Side-chain replacements in a nanobody against a CD3324 family protein

The target was a CD3324 family protein from Phascolarctobacterium sp.

Target sequence: MCYLNGKKVLPQHLLTAIQEYIDGEYIYIPRKTDGKRPWGTATSSKMQTRQRNQEIYSRYNNGTSIGELAAEYFLAPKTVYGIVAKLKS

Starting nanobody, numbered sequentially along the chain: QVQLQESGGGLVQAGGSLRLSCAASGSTSSINAMGWYRQAPGKEREFVAGINRNGDTDYADSVKGRFTISRDNDTVYLQMNSLKPEDTAVYYCAARSGRYYYSPDREIYWGQGTQVTVSS

Predicted structure:
């Protein structure tokens, strides 16, 4: 599992404040910028791929078909099956 | 709005190579993924290859190891090697706008298609 649960990493008052704007969704929290960081592309790409796959799994559980997900993300249906199977276990 | 223009199709003998290009224009900063589909006569349109803004790629099993998708800014390429007669189809470029599933600008755009004919 490649995401952080906000309940486990944030104090409750901050989580409550965030929930006034968005809840039950995935959000990206950028790194603090003390200067431009020139790479980490492969690492950032892995995080973003994991976030995509979590979005796919969430939509599957909410009733979106494998075929619709495949078309939506430009993936082969077999790839979507693999993503769902991996995240289920 | 996004417009897609395919090029690079044509007639080639089995075992040959072709490189398809798809140039996107218009509101291209919102594009999050691009890909190729193909449709042979009497068959349904099928996924060939896709690439997203993160650099993730995927391929249909029938083309893995022979086709390579790549991206340079707003242009996507499909390098097709070791072509077979069964690869004969109209190839369509597609693009998906919207960074997230809930993005209000989420749309899909299609090109007009380019014919690829592989003779035996």
């Amino acid at each position: 599992m490649c995401y952080l649960n906000g309940k486990k990493v944030l104090p409750q008052h901050l989580l409550t404040a965030i929930q006034e704007y968005i809840d039950g969704e995935y959000i990206y929290i950028p790194r603090k910028t003390d200067g431009k960081r020139p790479w980490g592309t492969a690492t950032s790409s892995k995080m973003q791929t994991r976030q995509r796959n979590q979005e796919i799994y969430s939509r599957y559980n909410n009733g979106t078909s494998i075929g619709e997900l495949a078309a939506e993300y430009f993936l082969a249906p077999k790839t979507v099956y693999g993503i769902v199977a991996k995240l289920k276990s | 709005q996004v417009q897609l223009q395919e090029s690079g199709g044509g007639l080639v003998q089995a075992g040959g190579s072709l490189r398809l290009s798809c140039a996107a224009s218009g509101s291209t900063s919102s594009i999050n993924a691009m890909g190729w589909y193909r449709q042979a006569p009497g068959k349904e349109r099928e996924f060939v290859a896709g690439i997203n803004r993160n650099g993730d790629t995927d391929y249909a099993d029938s083309v893995k190891g022979r086709f390579t998708i790549s991206r340079d800014n707003d242009t996507v390429y499909l390098q097709m090697n070791s072509l077979k007669p069964e690869d004969t189809a109209v190839y369509y470029c597609a693009a998906r706008s919207g960074r997230y599933y809930y993005s209000p600008d989420r749309e899909i755009y299609w090109g007009q298609g380019t014919q690829v004919t592989v003779s035996s």

All structures and binding effects described here were computed, and none was measured.

The first candidate, G35F+D56S+Y59E, was predicted to weaken binding relative to the starting design, which served as the template. Nanobody Asp56, in CDR2, had hydrogen-bonded to target Thr49, while Gly35 and Tyr59 only grazed target Phe74 and Ala76, respectively. The candidate could not be placed reliably on the target, so its contacts were unknown and no single replacement could be blamed.

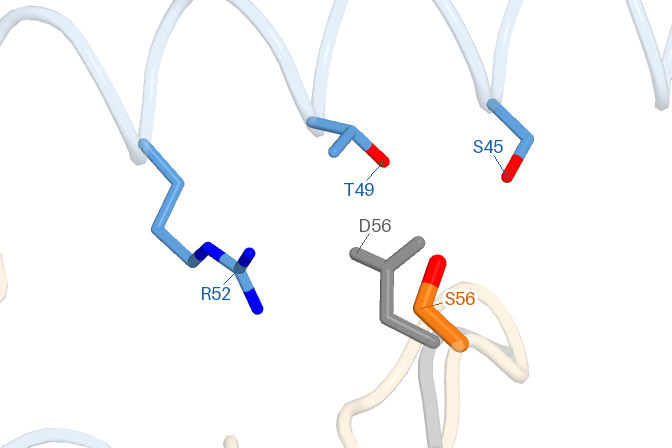
D56S on the template's pose near target Ser45, Thr49 and Arg52, with the old side chain gray, the new one orange and target residues blue. In every panel, a dashed line is a polar contact in that particular model; the description keeps to bonds found in a majority of the models.

With N52L+R96L, the modelled interface deteriorated. Nanobody Asn52 had scarcely touched target Arg52, but Arg96 in CDR3 had packed against target Glu72 and Phe74, engaging the glutamate through both a salt bridge and a backbone hydrogen bond. A leucine side chain can make neither polar interaction, which may explain why no dependable pose emerged.

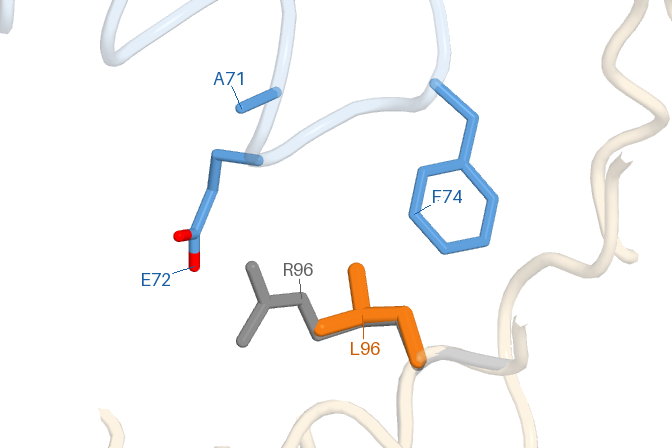
R96L laid onto the template's pose beside target Ala71, Glu72 and Phe74.

G35R alone was predicted to weaken binding. Gly35, in CDR1, lay at the edge of target Phe74, a ring already contacted by nanobody Ala33, Tyr37, Phe47, Ala94, Arg96 and Ile108. The binding mode became uncertain, plausibly because this crowded, largely nonpolar site had no room for a long, charged side chain.

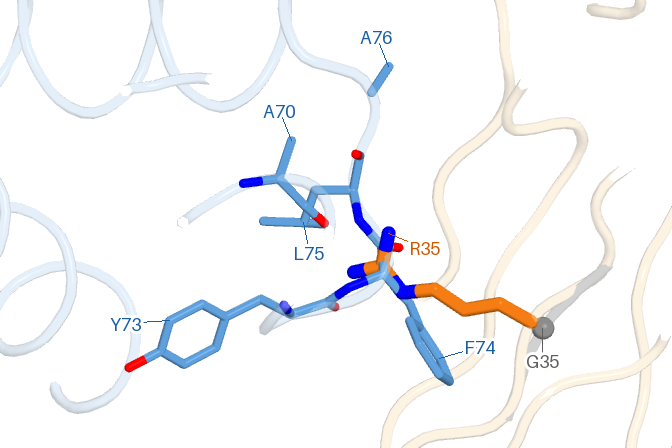
G35R on the template's pose, with target Tyr73, Phe74 and Leu75.

The combination G50D+Y100F+Y101T also made the modelled interface deteriorate, leaving no reliable pose. In CDR3, Tyr100 had only brushed target Glu55, whereas Tyr101 had packed on Glu55 and Arg59 and bonded to Glu55 through its own backbone. Threonine retains that backbone but offers far less packing surface. Aspartate in place of Gly50, in CDR2, may also have put an unwelcome charge near target Phe74.

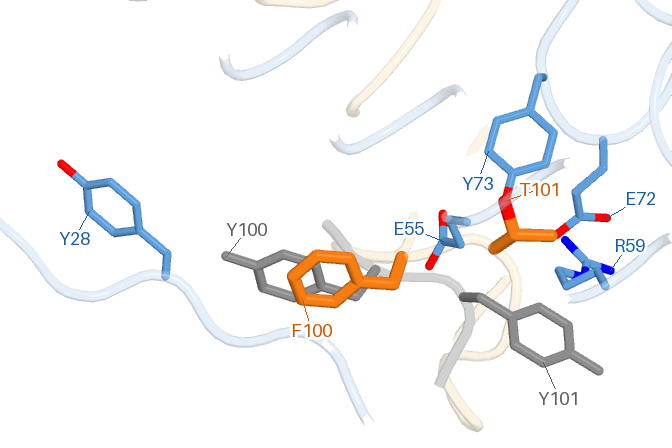
Y101T and Y100F on the template's pose near target Glu55, Arg59 and Tyr73.

Weaker binding was predicted for G35P, which again yielded no settled pose. Proline is compact and uncharged, but it restricts the backbone and removes an amide hydrogen. Taken with G35R, the result suggested that glycine suited this spot beside target Phe74 through its small size, its backbone freedom, or both.

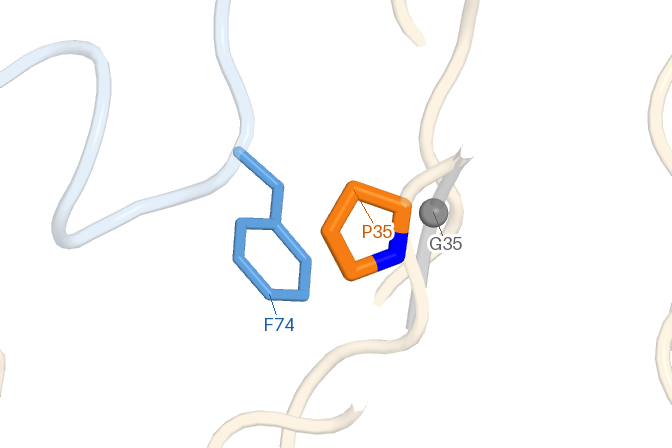
G35P laid onto the template's pose next to target Phe74.

The modelled interface deteriorated with D58M+R106H. Asp58, in CDR2, had packed on target Leu75 and Thr79 and hydrogen-bonded to Thr79 and the backbone of Ala76. Arg106, in CDR3, had formed a salt bridge with target Glu72, though close to the like-charged Arg59. Methionine is a poor hydrogen-bond acceptor and histidine is short and mostly neutral, so either could account for the lack of a credible pose.

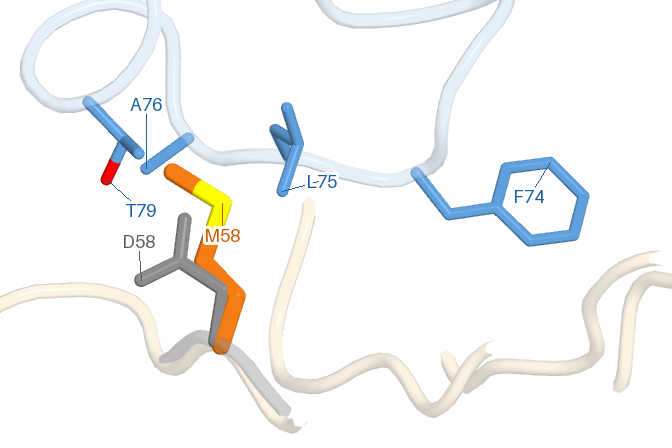
D58M on the template's pose, with target Leu75, Ala76 and Thr79.

G50F+D58S+A95T was predicted to weaken binding and could not be positioned with confidence. Nanobody Gly50 and Ala95 had both lightly touched target Phe74, so their larger successors may have crowded it. Serine at position 58 remained polar but perhaps lacked the aspartate's reach to both Ala76 and Thr79 of the target.

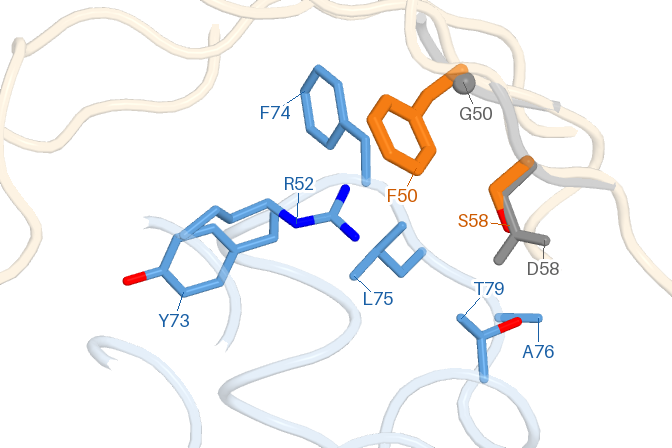
D58S and G50F on the template's pose near target Phe74, Ala76 and Thr79.

For N52T+Y100F, the modelled interface deteriorated as well, and the pose was left undefined. Both replacements were mild, and the original residues had only skimmed target Arg52 and Glu55, respectively. The contacts did not explain this result.

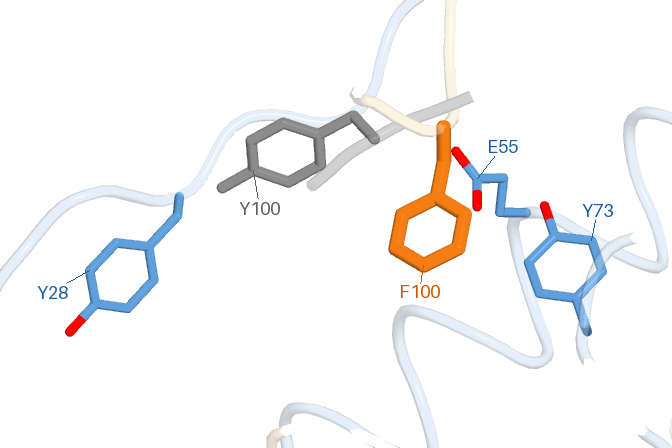
Y100F on the template's pose beside target Tyr28, Glu55 and Tyr73.

The single replacement Y102T was predicted to strengthen binding. Tyr102, in CDR3, had made no consistent target contact, whereas threonine packed on target Val9, and the neighbouring nanobody Tyr101 gained a hydrogen bond to the backbone of target Lys8. The smaller side chain may have let the loop settle against this patch. This candidate became the template.

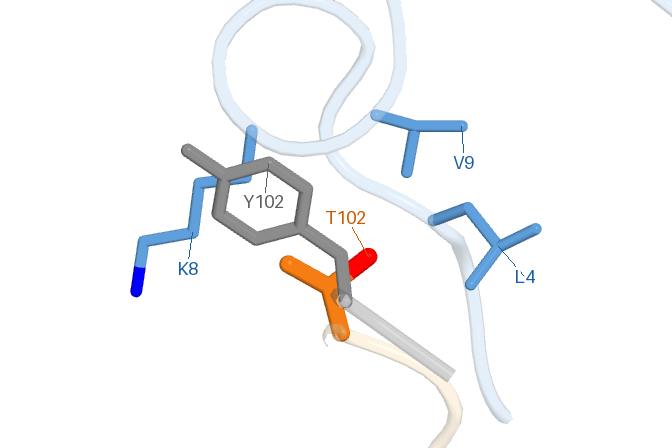
Y102T near target Leu4, Lys8 and Val9, with the old binder laid onto the new pose.

A33I+M34I+R96I caused the modelled interface to deteriorate sharply, with no trustworthy pose. Ala33 in CDR1 had packed on target Phe74, Met34 had grazed it, and Arg96 had packed on it while hydrogen-bonding to the backbone of target Glu72. Three branched side chains may have distorted the fit around the ring, and isoleucine could not supply the arginine's hydrogen bond.

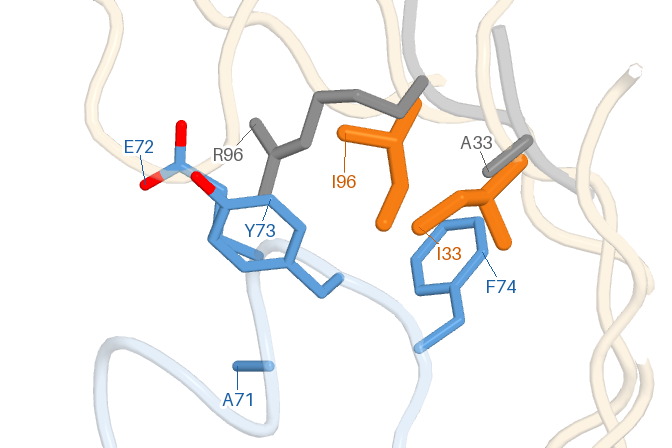
R96I and A33I on the template's pose, with target Glu72, Tyr73 and Phe74.

D56E was predicted to weaken binding. In this template, Asp56 packed on and hydrogen-bonded to target Thr49 and formed a salt bridge with target Arg52. Glutamate kept the charge but gave no reliable pose, suggesting that an extra methylene misplaced the carboxylate in this version of the loop.

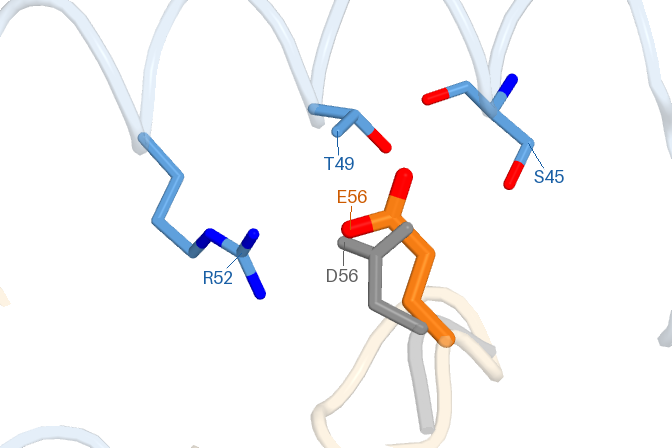
D56E on the template's pose near target Ser45, Thr49 and Arg52.

A large deterioration of the modelled interface followed G35S+D56I+D58N. The candidate enlarged the glycine beside target Phe74, removed the carboxylate that had engaged Thr49 and Arg52, and neutralized the one bonded to Ala76 and Thr79. Each change was a plausible liability, but the pose was too uncertain to distinguish them.

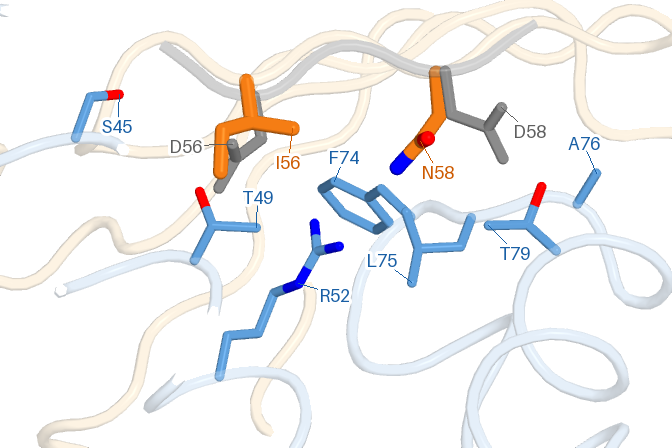
D58N and D56I on the template's pose, with target Thr49, Arg52, Ala76 and Thr79.

N54D+D56E was predicted to strengthen binding. Asn54, in CDR2, had simply packed on target Gln48. Asp54 packed on Lys46 and Gln48 and hydrogen-bonded to the backbones of Gln48 and Thr49 and to the Thr49 side chain, a role well suited to a short carboxylate. Glu56 still packed on Thr49 but gave up the hydrogen bond, and its salt bridge moved from target Arg52 to Lys46. Nanobody Asn52 gained a hydrogen bond to Thr49 and Arg99 packed on Gln48, while the contacts with target Lys8 and Val9 and the packing of Arg96 on Glu72 were lost.

Because D56E alone had been unfavourable, N54D made the difference here, perhaps by taking over at Thr49 and freeing the glutamate to reach Lys46. Both replacements passed into the template, alongside Thr102.

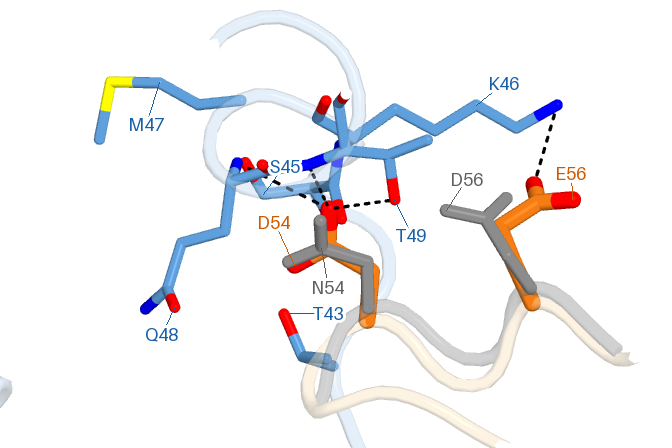
N54D and D56E near target Lys46, Gln48 and Thr49, with the old binder laid onto the new pose.

With A33P+Y100N, the modelled interface deteriorated markedly. Pro33 packed on target Phe74, which Ala33 had by now only grazed, and Asn100 lost the tyrosine's faint contacts with target Gln51 and Glu55. The pose shifted: nanobody Arg96 and Tyr101 gained packing on Glu72 and Tyr73, respectively, but Ile31 left target Trp39, Arg53 lost its hydrogen bond to the backbone of target Arg37, and Arg99 left Gln48. These losses may have outweighed the gains.

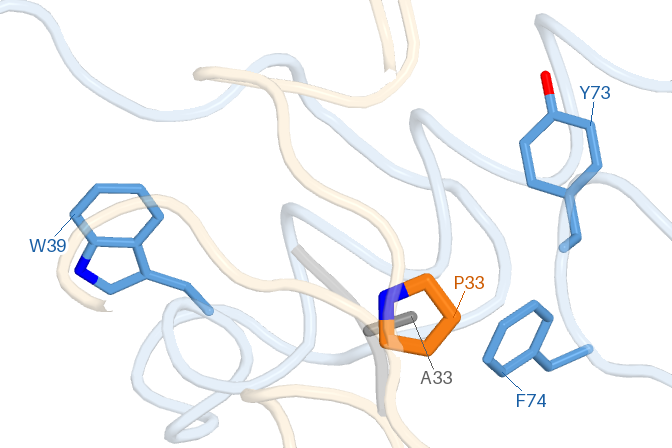
A33P beside target Trp39, Tyr73 and Phe74.

A33P+Y100N+T102Y was predicted to strengthen binding. Pro33 packed on both Tyr73 and Phe74 of the target, and Asn100 just touched Glu55. Where Thr102 no longer had a steady partner, the restored tyrosine packed on Glu55. Nanobody Arg96 recovered its packing and salt bridge with target Glu72 and added a hydrogen bond to the backbone of Ala71, although Arg99 left Gln48.

Only position 102 separated this candidate from the preceding one, so tyrosine was decisive in this setting. Since threonine had been preferred earlier, the best residue apparently depended on the surrounding loops. The separate contributions of A33P and Y100N remained unresolved, and all three replacements entered the template.

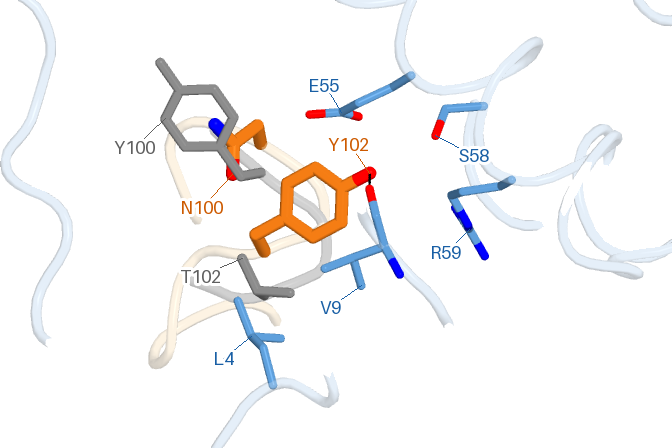
T102Y and Y100N near target Glu55, Ser58 and Arg59, with the old binder laid onto the new pose.

N32Y+R53I was predicted to weaken binding greatly. Asn32 in CDR1 had hydrogen-bonded to target Gln48, and Arg53 in CDR2 had packed against it. A bulky ring and a branched hydrocarbon probably matched this polar residue poorly, and no convincing pose remained.

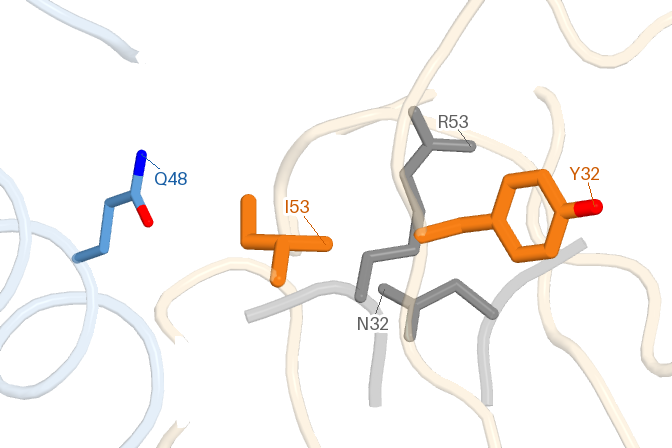
R53I and N32Y beside target Gln48.

The best design overall was therefore the template carrying A33P+N54D+D56E+Y100N, with position 102 back to tyrosine. Its interface was modelled with confidence, and it was predicted to bind far better than the starting nanobody.

Final sequence: QVQLQESGGGLVQAGGSLRLSCAASGSTSSINPMGWYRQAPGKEREFVAGINRDGETDYADSVKGRFTISRDNDTVYLQMNSLKPEDTAVYYCAARSGRNYYSPDREIYWGQGTQVTVSS

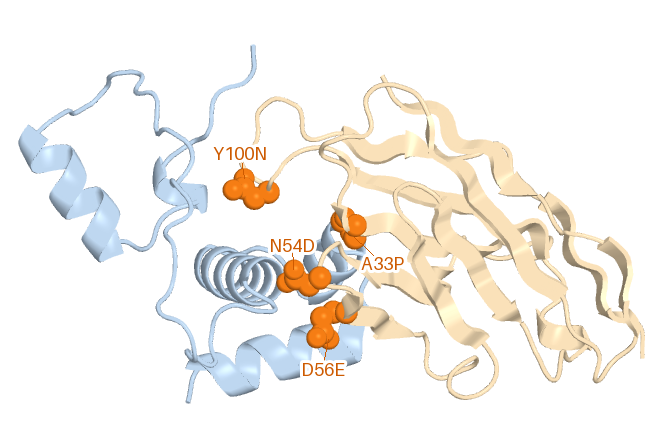
The final complex, with the target pale blue, the binder pale orange and side chains that differ from the start as orange spheres.

The predictions favoured a close, largely nonpolar enclosure for target Phe74, built from nanobody Pro33, Tyr37, Phe47, Ala94, Arg96 and Ile108, with glycines left at 35 and 50. Around it they favoured matched polar groups: Arg96 and Arg106 for target Glu72, Asp58 for Ala76 and Thr79, and Asp54 together with Glu56 for Lys46, Gln48 and Thr49, supported by Asn32, Asn52 and Arg53. Tyrosines at 101 and 102 suited the target helix bearing Glu55 and Arg59.

The predictions argued against replacing Gly35 and against introducing Glu56 without Asp54, or Pro33 and Asn100 without Tyr102. Enlarging Gly50 and removing Asp58, Arg96 or the partners of target Gln48 were also disfavoured, though these changes were tested only in combinations.